# A minibinder against RecX

An asparagine stands among the leucines of a helix in the regulatory protein RecX from Gammaproteobacteria, placing a polar amide beside a hydrophobic patch. A 92-residue minibinder is modelled against this surface. Plausible as they may look, all structures and binding effects here are computed, not measured.

Target sequence: MHTPQLTTYEHALLLLNQREHACAEIAVKLKQKGHSEEDIDNTIRQLKELNYLNDERFAEIYVRSKANRSLGPTRIKQELLQKGLSSDIAKNAIEEAEFDWYELAKDAKIRKFGEESTQDYKEKSKQMRHLQYRGFDYEQIQYALSQSDRES

Starting binder: DDDDDIFALILRGPNKDNLRAFFERSARRFERYLRALIRVLKRGDFDDDDKDKDDDDDEDEDWKEILELIMKIALLIEVLRIIRRLIDALDQ

Modelled complex:
Amino acid sequence: MHTPQLTTYEHALLLLNQREHACAEIAVKLKQKGHSEEDIDNTIRQLKELNYLNDERFAEIYVRSKANRSLGPTRIKQELLQKGLSSDIAKNAIEEAEFDWYELAKDAKIRKFGEESTQDYKEKSKQMRHLQYRGFDYEQIQYALSQSDRES
Amino acid sequence: DDDDDIFALILRGPNKDNLRAFFERSARRFERYLRALIRVLKRGDFDDDDKDKDDDDDEDEDWKEILELIMKIALLIEVLRIIRRLIDALDQ
């Protein structure tokens, strides 16, 4: 008896059962498992028609998940682009999530360095580099460090 | 993580114990989605909009949640049919 085989569509459904995926993620995983480009394209079209795939919904979920971990919008956008989402979808998801990115930068600063502020240039530079790595822009970083300075 | 679940199902070779475990996990998620759907429907039905003064965002979010839960339930039903087909194939 043959080993049971998964069609391209069935394989994609098992992946989606585990979590939301971007369309490009599904395409990459199905290609790695040997599915033909034609079957992959047909599968993605079908999954989009059923709303089992939706890049806008994926981006929304991704933004909320990463912002809840105090990741900044620049890094979240870069990660969404790496997952194959368009710049417009990534930008809209970040804007529509309505997070206060300035407060999230402050949360990230407090979580890593504490509430105490510092006037030491070397320590401030370290904190700025960390927040930049987390994906916050200059103005968000300045807000995070300024509020800490007033509290000390 | 999600690759590991599919990988375990395929690479280690499907057997009835692995498929049964996968089925049980999927059935528990189905129950959670059903409970969530019932909760949203009870909230919307009993808290009818006659008392809601800000009726645009909350109503849209309730319907969006309902539709997404229905979609997740439909997807899970298809997944359960796949698991059943795989179990039946192993019996041949």

The asparagine is target N17. The binder's fourth helix runs past it and supplies most of the starting interface. Each mutant is made from the parent, meaning the best design so far, and compared with it.

## The surface around target L13 and Y52

The first mutant is I10L/L75Y. Binder I10 has no steady target contact, while L75 rests against target L16, N17 and Y52. The prediction is that this variant will lose much of its affinity. The new L10 reaches target L6, and Y75 keeps the leucine's neighbours while hydrogen-bonding to the backbone of target L13, L16 and N17. Elsewhere, binder K64 loses its salt bridge to target E60, and binder R85 its hydrogen bond to target Q5. The larger ring may shift the helix, though the two changes are not tested apart.

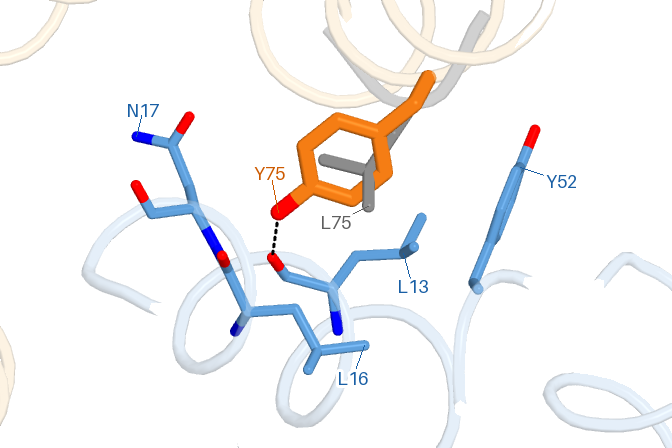
L75Y beside target L13, L16, N17 and Y52, with the old side chain gray, the new one orange and target residues blue. Only one of the repeated predictions is pictured each time, with dashes for its possible hydrogen bonds; the text goes by what most predictions agree on, which may be fewer bonds.

In I6V/L9Q/E78V, binder I6 starts out grazing target L14, and L9 has no lasting partner. Binder E78 hydrogen-bonds to target Y9 and Y52 and lies against L13. Introduced together, these changes impair predicted binding. V6 meets target Q18 and Q9 stays free, while V78 retains only target L13. Valine cannot accept hydrogen bonds from tyrosine hydroxyls, a likely source of the loss.

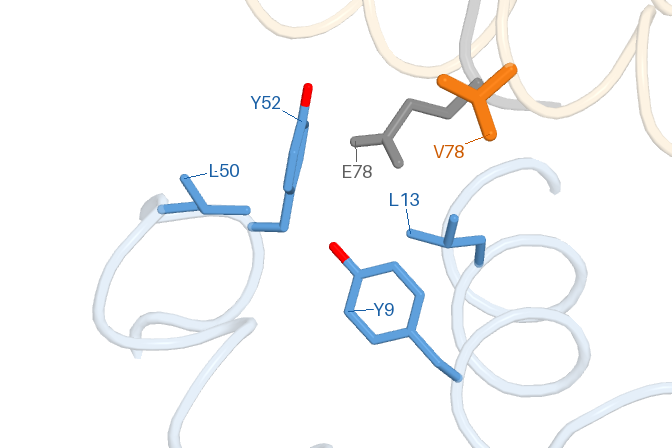
E78V with target Y9, L13, L50 and Y52.

D5N/E78I/A89P replaces the same glutamate, along with binder D5, which brushes target Q18, and binder A89, which sits on target P4. This variant's computed affinity appears far lower than the parent's. It finds no reliable placement on the target, so its contacts cannot be read. Removing the carboxylate and putting proline in a helix could both contribute.

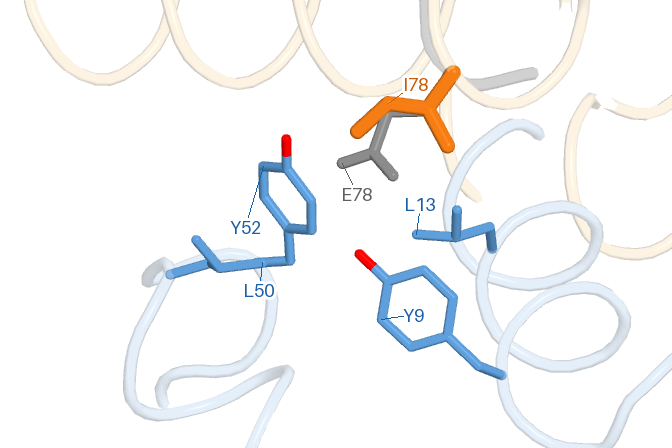
E78I, laid onto the parent's pose, with target Y9, L13, L50 and Y52.

## Target N17 and the flank of Y52

D5P/R29G alters binder D5, at the edge of target Q18, and binder R29, which hydrogen-bonds to the side chain and backbone of target N17. The variant shows essentially unchanged binding in the model. Neither new residue holds a contact, but binder D4 and F7 pick up target Q18 and L15, respectively. Either these compensate, or the arginine's bonds add little.

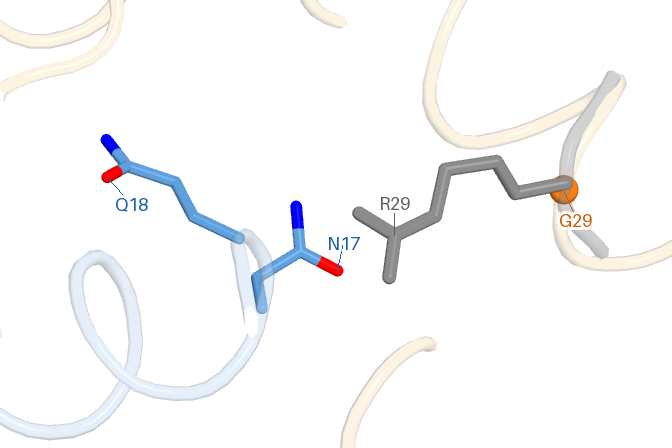
R29G with target N17 and Q18.

Next is D2N/M71W/L86I. Binder D2 has no regular partner, M71 leans on target Y52, and binder L86 covers target P4 and L6. Swap these in and the design is expected to bind much like the parent. N2 remains free, W71 spreads over target E20, Y52 and R57, and I86 keeps only target P4. Position 71 seems to have room for a large ring, without evident benefit.

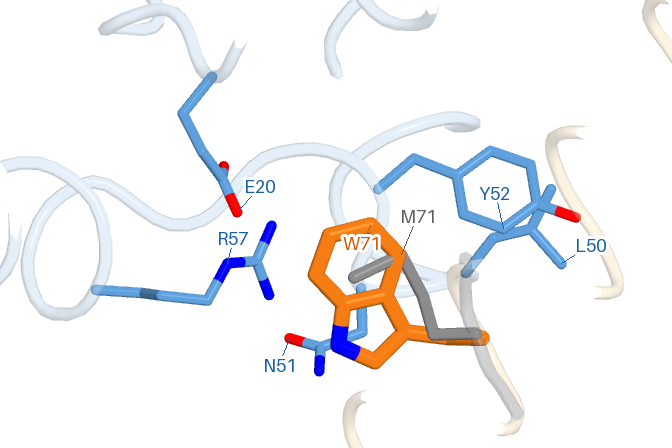
M71W with target E20, Y52 and R57.

L75I/A89V changes the binder leucine facing target L16, N17 and Y52, and the alanine on target P4. The variant is predicted to keep roughly the parent's affinity. I75 holds the same partners, while V89 loses steady contact. Unlike tyrosine, isoleucine preserves the size and aliphatic character of leucine, which may be why it is tolerated.

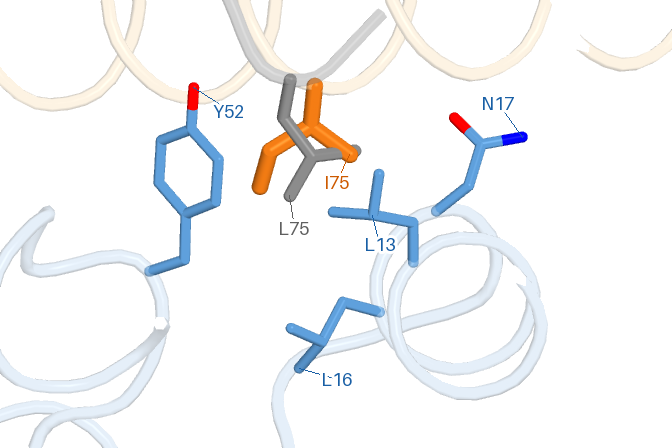
L75I with target L13, L16, N17 and Y52.

## The charged rim at target K29 and R57

D2E/D3E/E68M involves the unengaged binder D2, the D3 that forms a salt bridge with target K29, and the E68 that lies against target R57. In this binder, the combination has no appreciable effect on modelled binding. E2 stays free, the longer E3 pairs with target R19 as well as K29, and M68 still meets target R57. An extra salt bridge from a loop may be worth little when water competes for the charges.

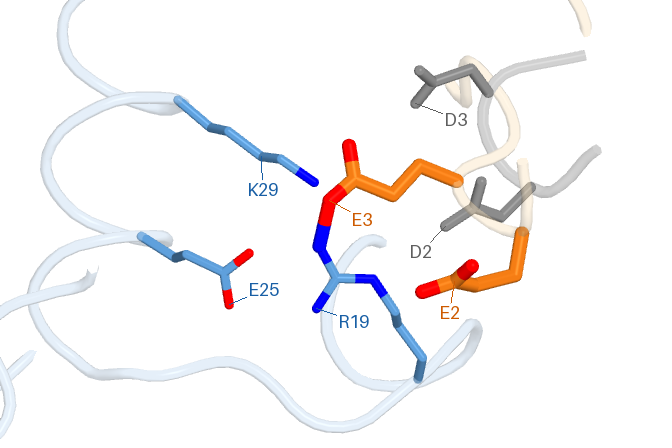
D3E and D2E with target R19, E25 and K29, the old binder laid onto the new pose.

D3N/E68Q neutralizes the binder acids facing target K29 and R57. The variant shows about the same predicted binding as the parent. N3 lets go of the target, and Q68 stays against target R57. Together with the previous mutant, this suggests that neither charge is essential.

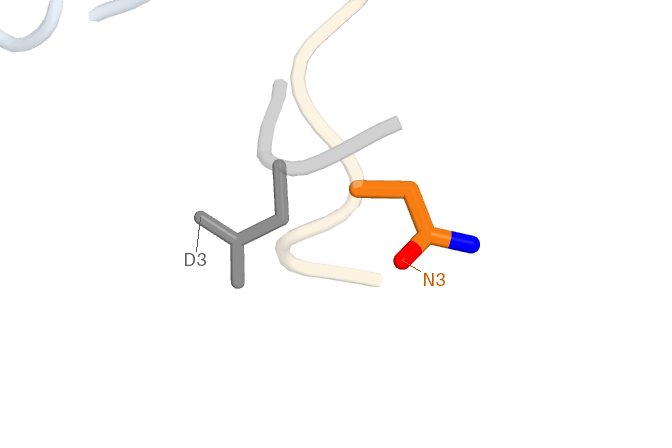
D3N, the old binder laid onto the new pose, with no target residue near enough to draw.

## The contact face of binder helix 4

In L9P/A74F/E78P, binder L9 has no steady contact, A74 sits against target Y52, and binder E78 bonds to target Y9 and Y52. Make these swaps and the computed result is a far weaker binder. P9 remains unengaged, F74 only skims target Y52, and P78 touches target L13 without the tyrosine bonds. Proline lacks a backbone amide hydrogen, so distortion of helices 1 and 4 may compound the loss.

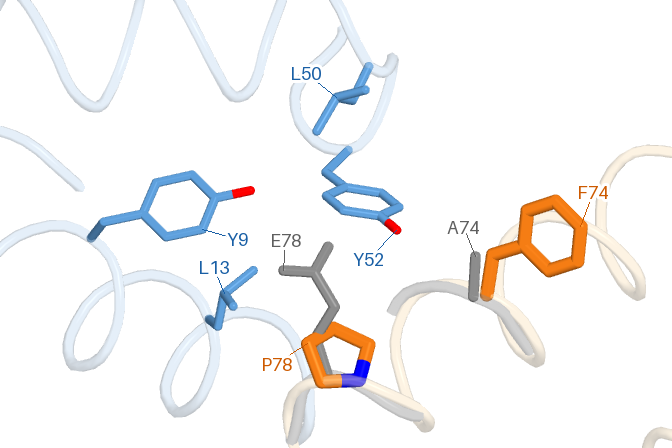
E78P and A74F with target Y9, L13, L50 and Y52.

M71S/I82N puts polar residues in place of binder M71, on target Y52, and binder I82, on target E10 and L13. The variant is expected to lose affinity heavily. No dependable bound arrangement emerges, leaving no contacts to inspect. Burying an amide against target L13 would plausibly be costly, but the serine may share responsibility.

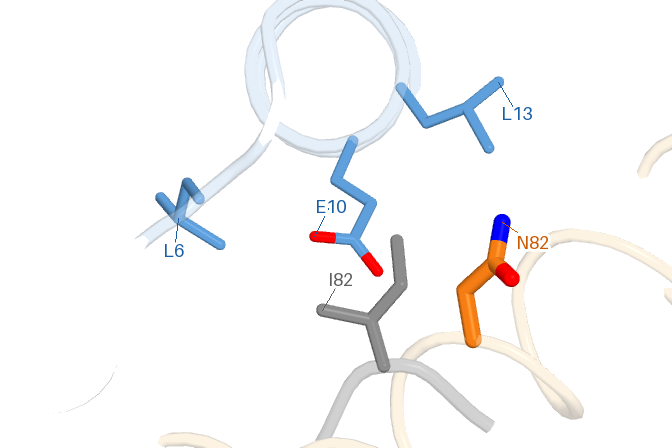
I82N, laid onto the parent's pose, with target L6, E10 and L13.

D2E/M71A lengthens the free binder D2 and trims the methionine lying on target Y52. These changes leave predicted binding about where it is. E2 finds no partner, and A71 touches target N51 and Y52. Since mutants carrying alanine and tryptophan both hold level, size seems to matter little at this position.

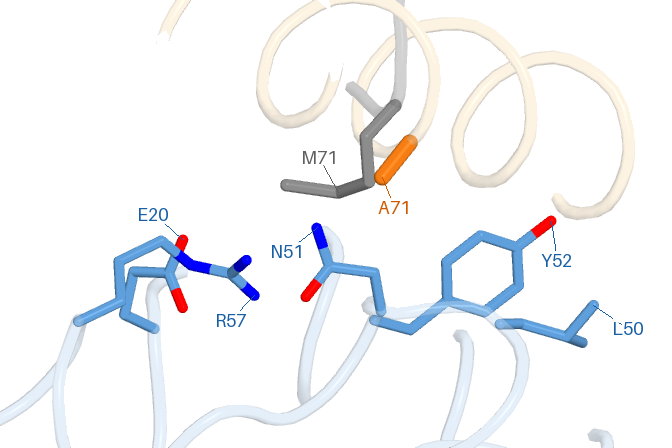
M71A with target N51, Y52 and R57.

V79A/L86A shortens binder V79, which contacts target L13, L14 and N17, and binder L86, which contacts target P4 and L6. By prediction, its affinity seems far below the parent's. A79 retains only target N17 and A86 only target P4, while binder L75 loses its packing against target L16 and N17. The alanines probably leave the target's leucines poorly covered, though their separate costs are unknown.

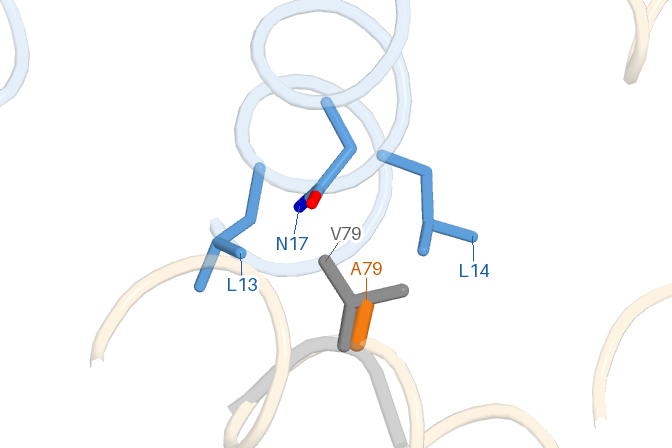
V79A with target L13, L14 and N17.

## The polar groups of target N17

S26T/L76R changes two binder residues that only graze target N17. The variant shows improved binding in the model and becomes the parent. T26 hydrogen-bonds to the side chain of target N17, and R76 bonds to both its side chain and backbone, while binder R29 gives up its side-chain bond. Arginine's reach and hydrogen-bond donors probably suit this polar spot better than leucine, but the gain belongs to the pair.

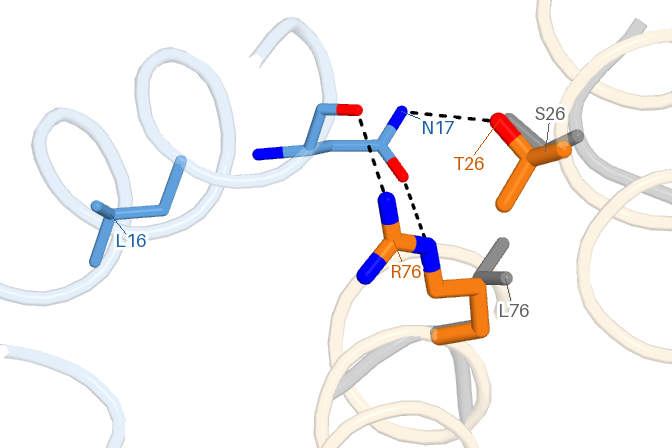
L76R and S26T with target L16 and N17.

On this parent, R76N/E78I replaces the arginine bonded to target N17 and the glutamate bonded to target Y9 and Y52. Swap them in and the binder ends up weaker in the prediction, so neither is kept. N76 bonds only to the side chain of target N17, and I78 scarcely reaches target L13. Binder T26 loses its bond too, and binder V79 and I82 come away from target L13. The loss may reflect weakening at both polar sites.

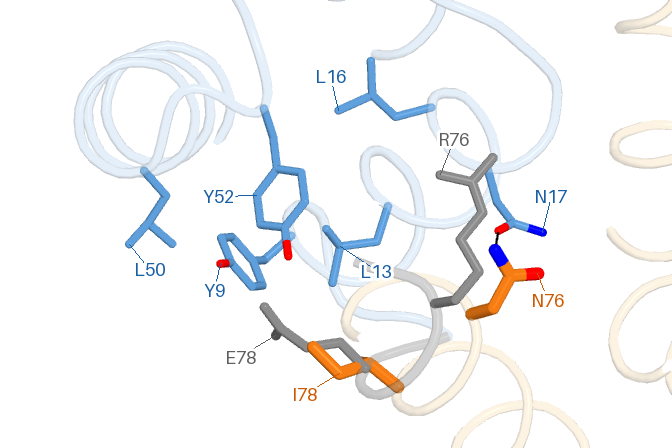
E78I and R76N with target Y9, L13, N17 and Y52.

## Binder helix 1 and the target's N-terminal end

F7T/G13D/A89E is also made on the S26T/L76R parent, where binder F7 lies against target L6, H11 and K33, and binder G13 and A89 have no persistent contacts. The variant is predicted to gain affinity, and all three changes are carried forward. T7 lightly touches target L14, L15 and Q18, D13 has no partner, and E89 brushes target P4. Binder L11 now rests on target L6. Removing the ring may let helix 1 settle differently, but the contacts do not clearly explain the gain.

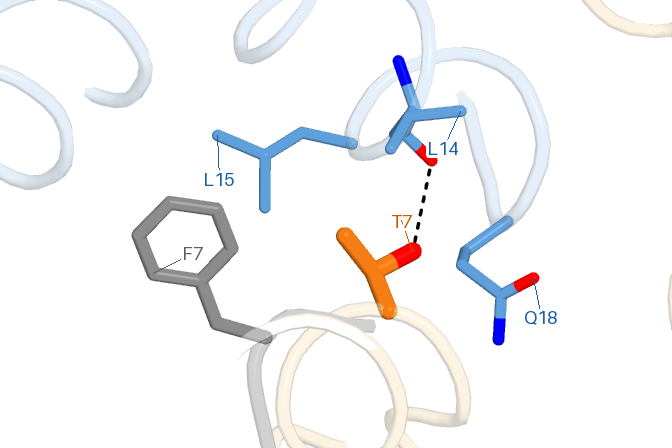
F7T with target L14, L15 and Q18, the old binder laid onto the new pose.

## The whole interface

The best design overall carries F7T/G13D/S26T/L76R/A89E. It is predicted to bind better than the starting binder, and its interface is modelled with confidence.

Final binder: DDDDDITALILRDPNKDNLRAFFERTARRFERYLRALIRVLKRGDFDDDDKDKDDDDDEDEDWKEILELIMKIALRIEVLRIIRRLIDELDQ

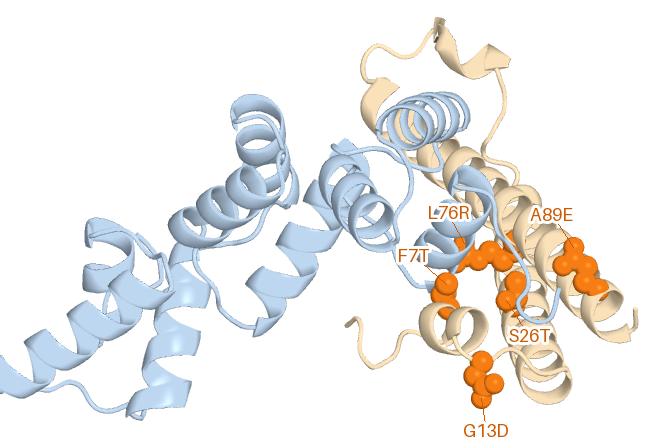
The final complex, with the target pale blue, the binder pale orange and side chains that differ from the start as orange spheres.

The predictions favor a helix with a medium-sized aliphatic face: binder L75, V79, I82 and L86, covering target Y52, L16, L13, L6 and P4. Beside it they favor glutamate at binder position 78, bridging target Y9 and Y52. Every mutant replacing it fares worse, although each carries other changes. At target N17 they favor hydrogen-bonding partners, supplied together by binder T26 and R76. Binder K64 and R85 form salt bridges with target E60 and E10, respectively, but are never varied.

Binder positions 2, 3 and 68 appear permissive, and position 71 accepts small or large nonpolar residues. The changes to avoid, all judged from combined mutants, are tyrosine at binder position 75, alanines at 79 and 86, polar residues at 71 and 82 together, prolines within helices, and loss of the carboxylate at 78.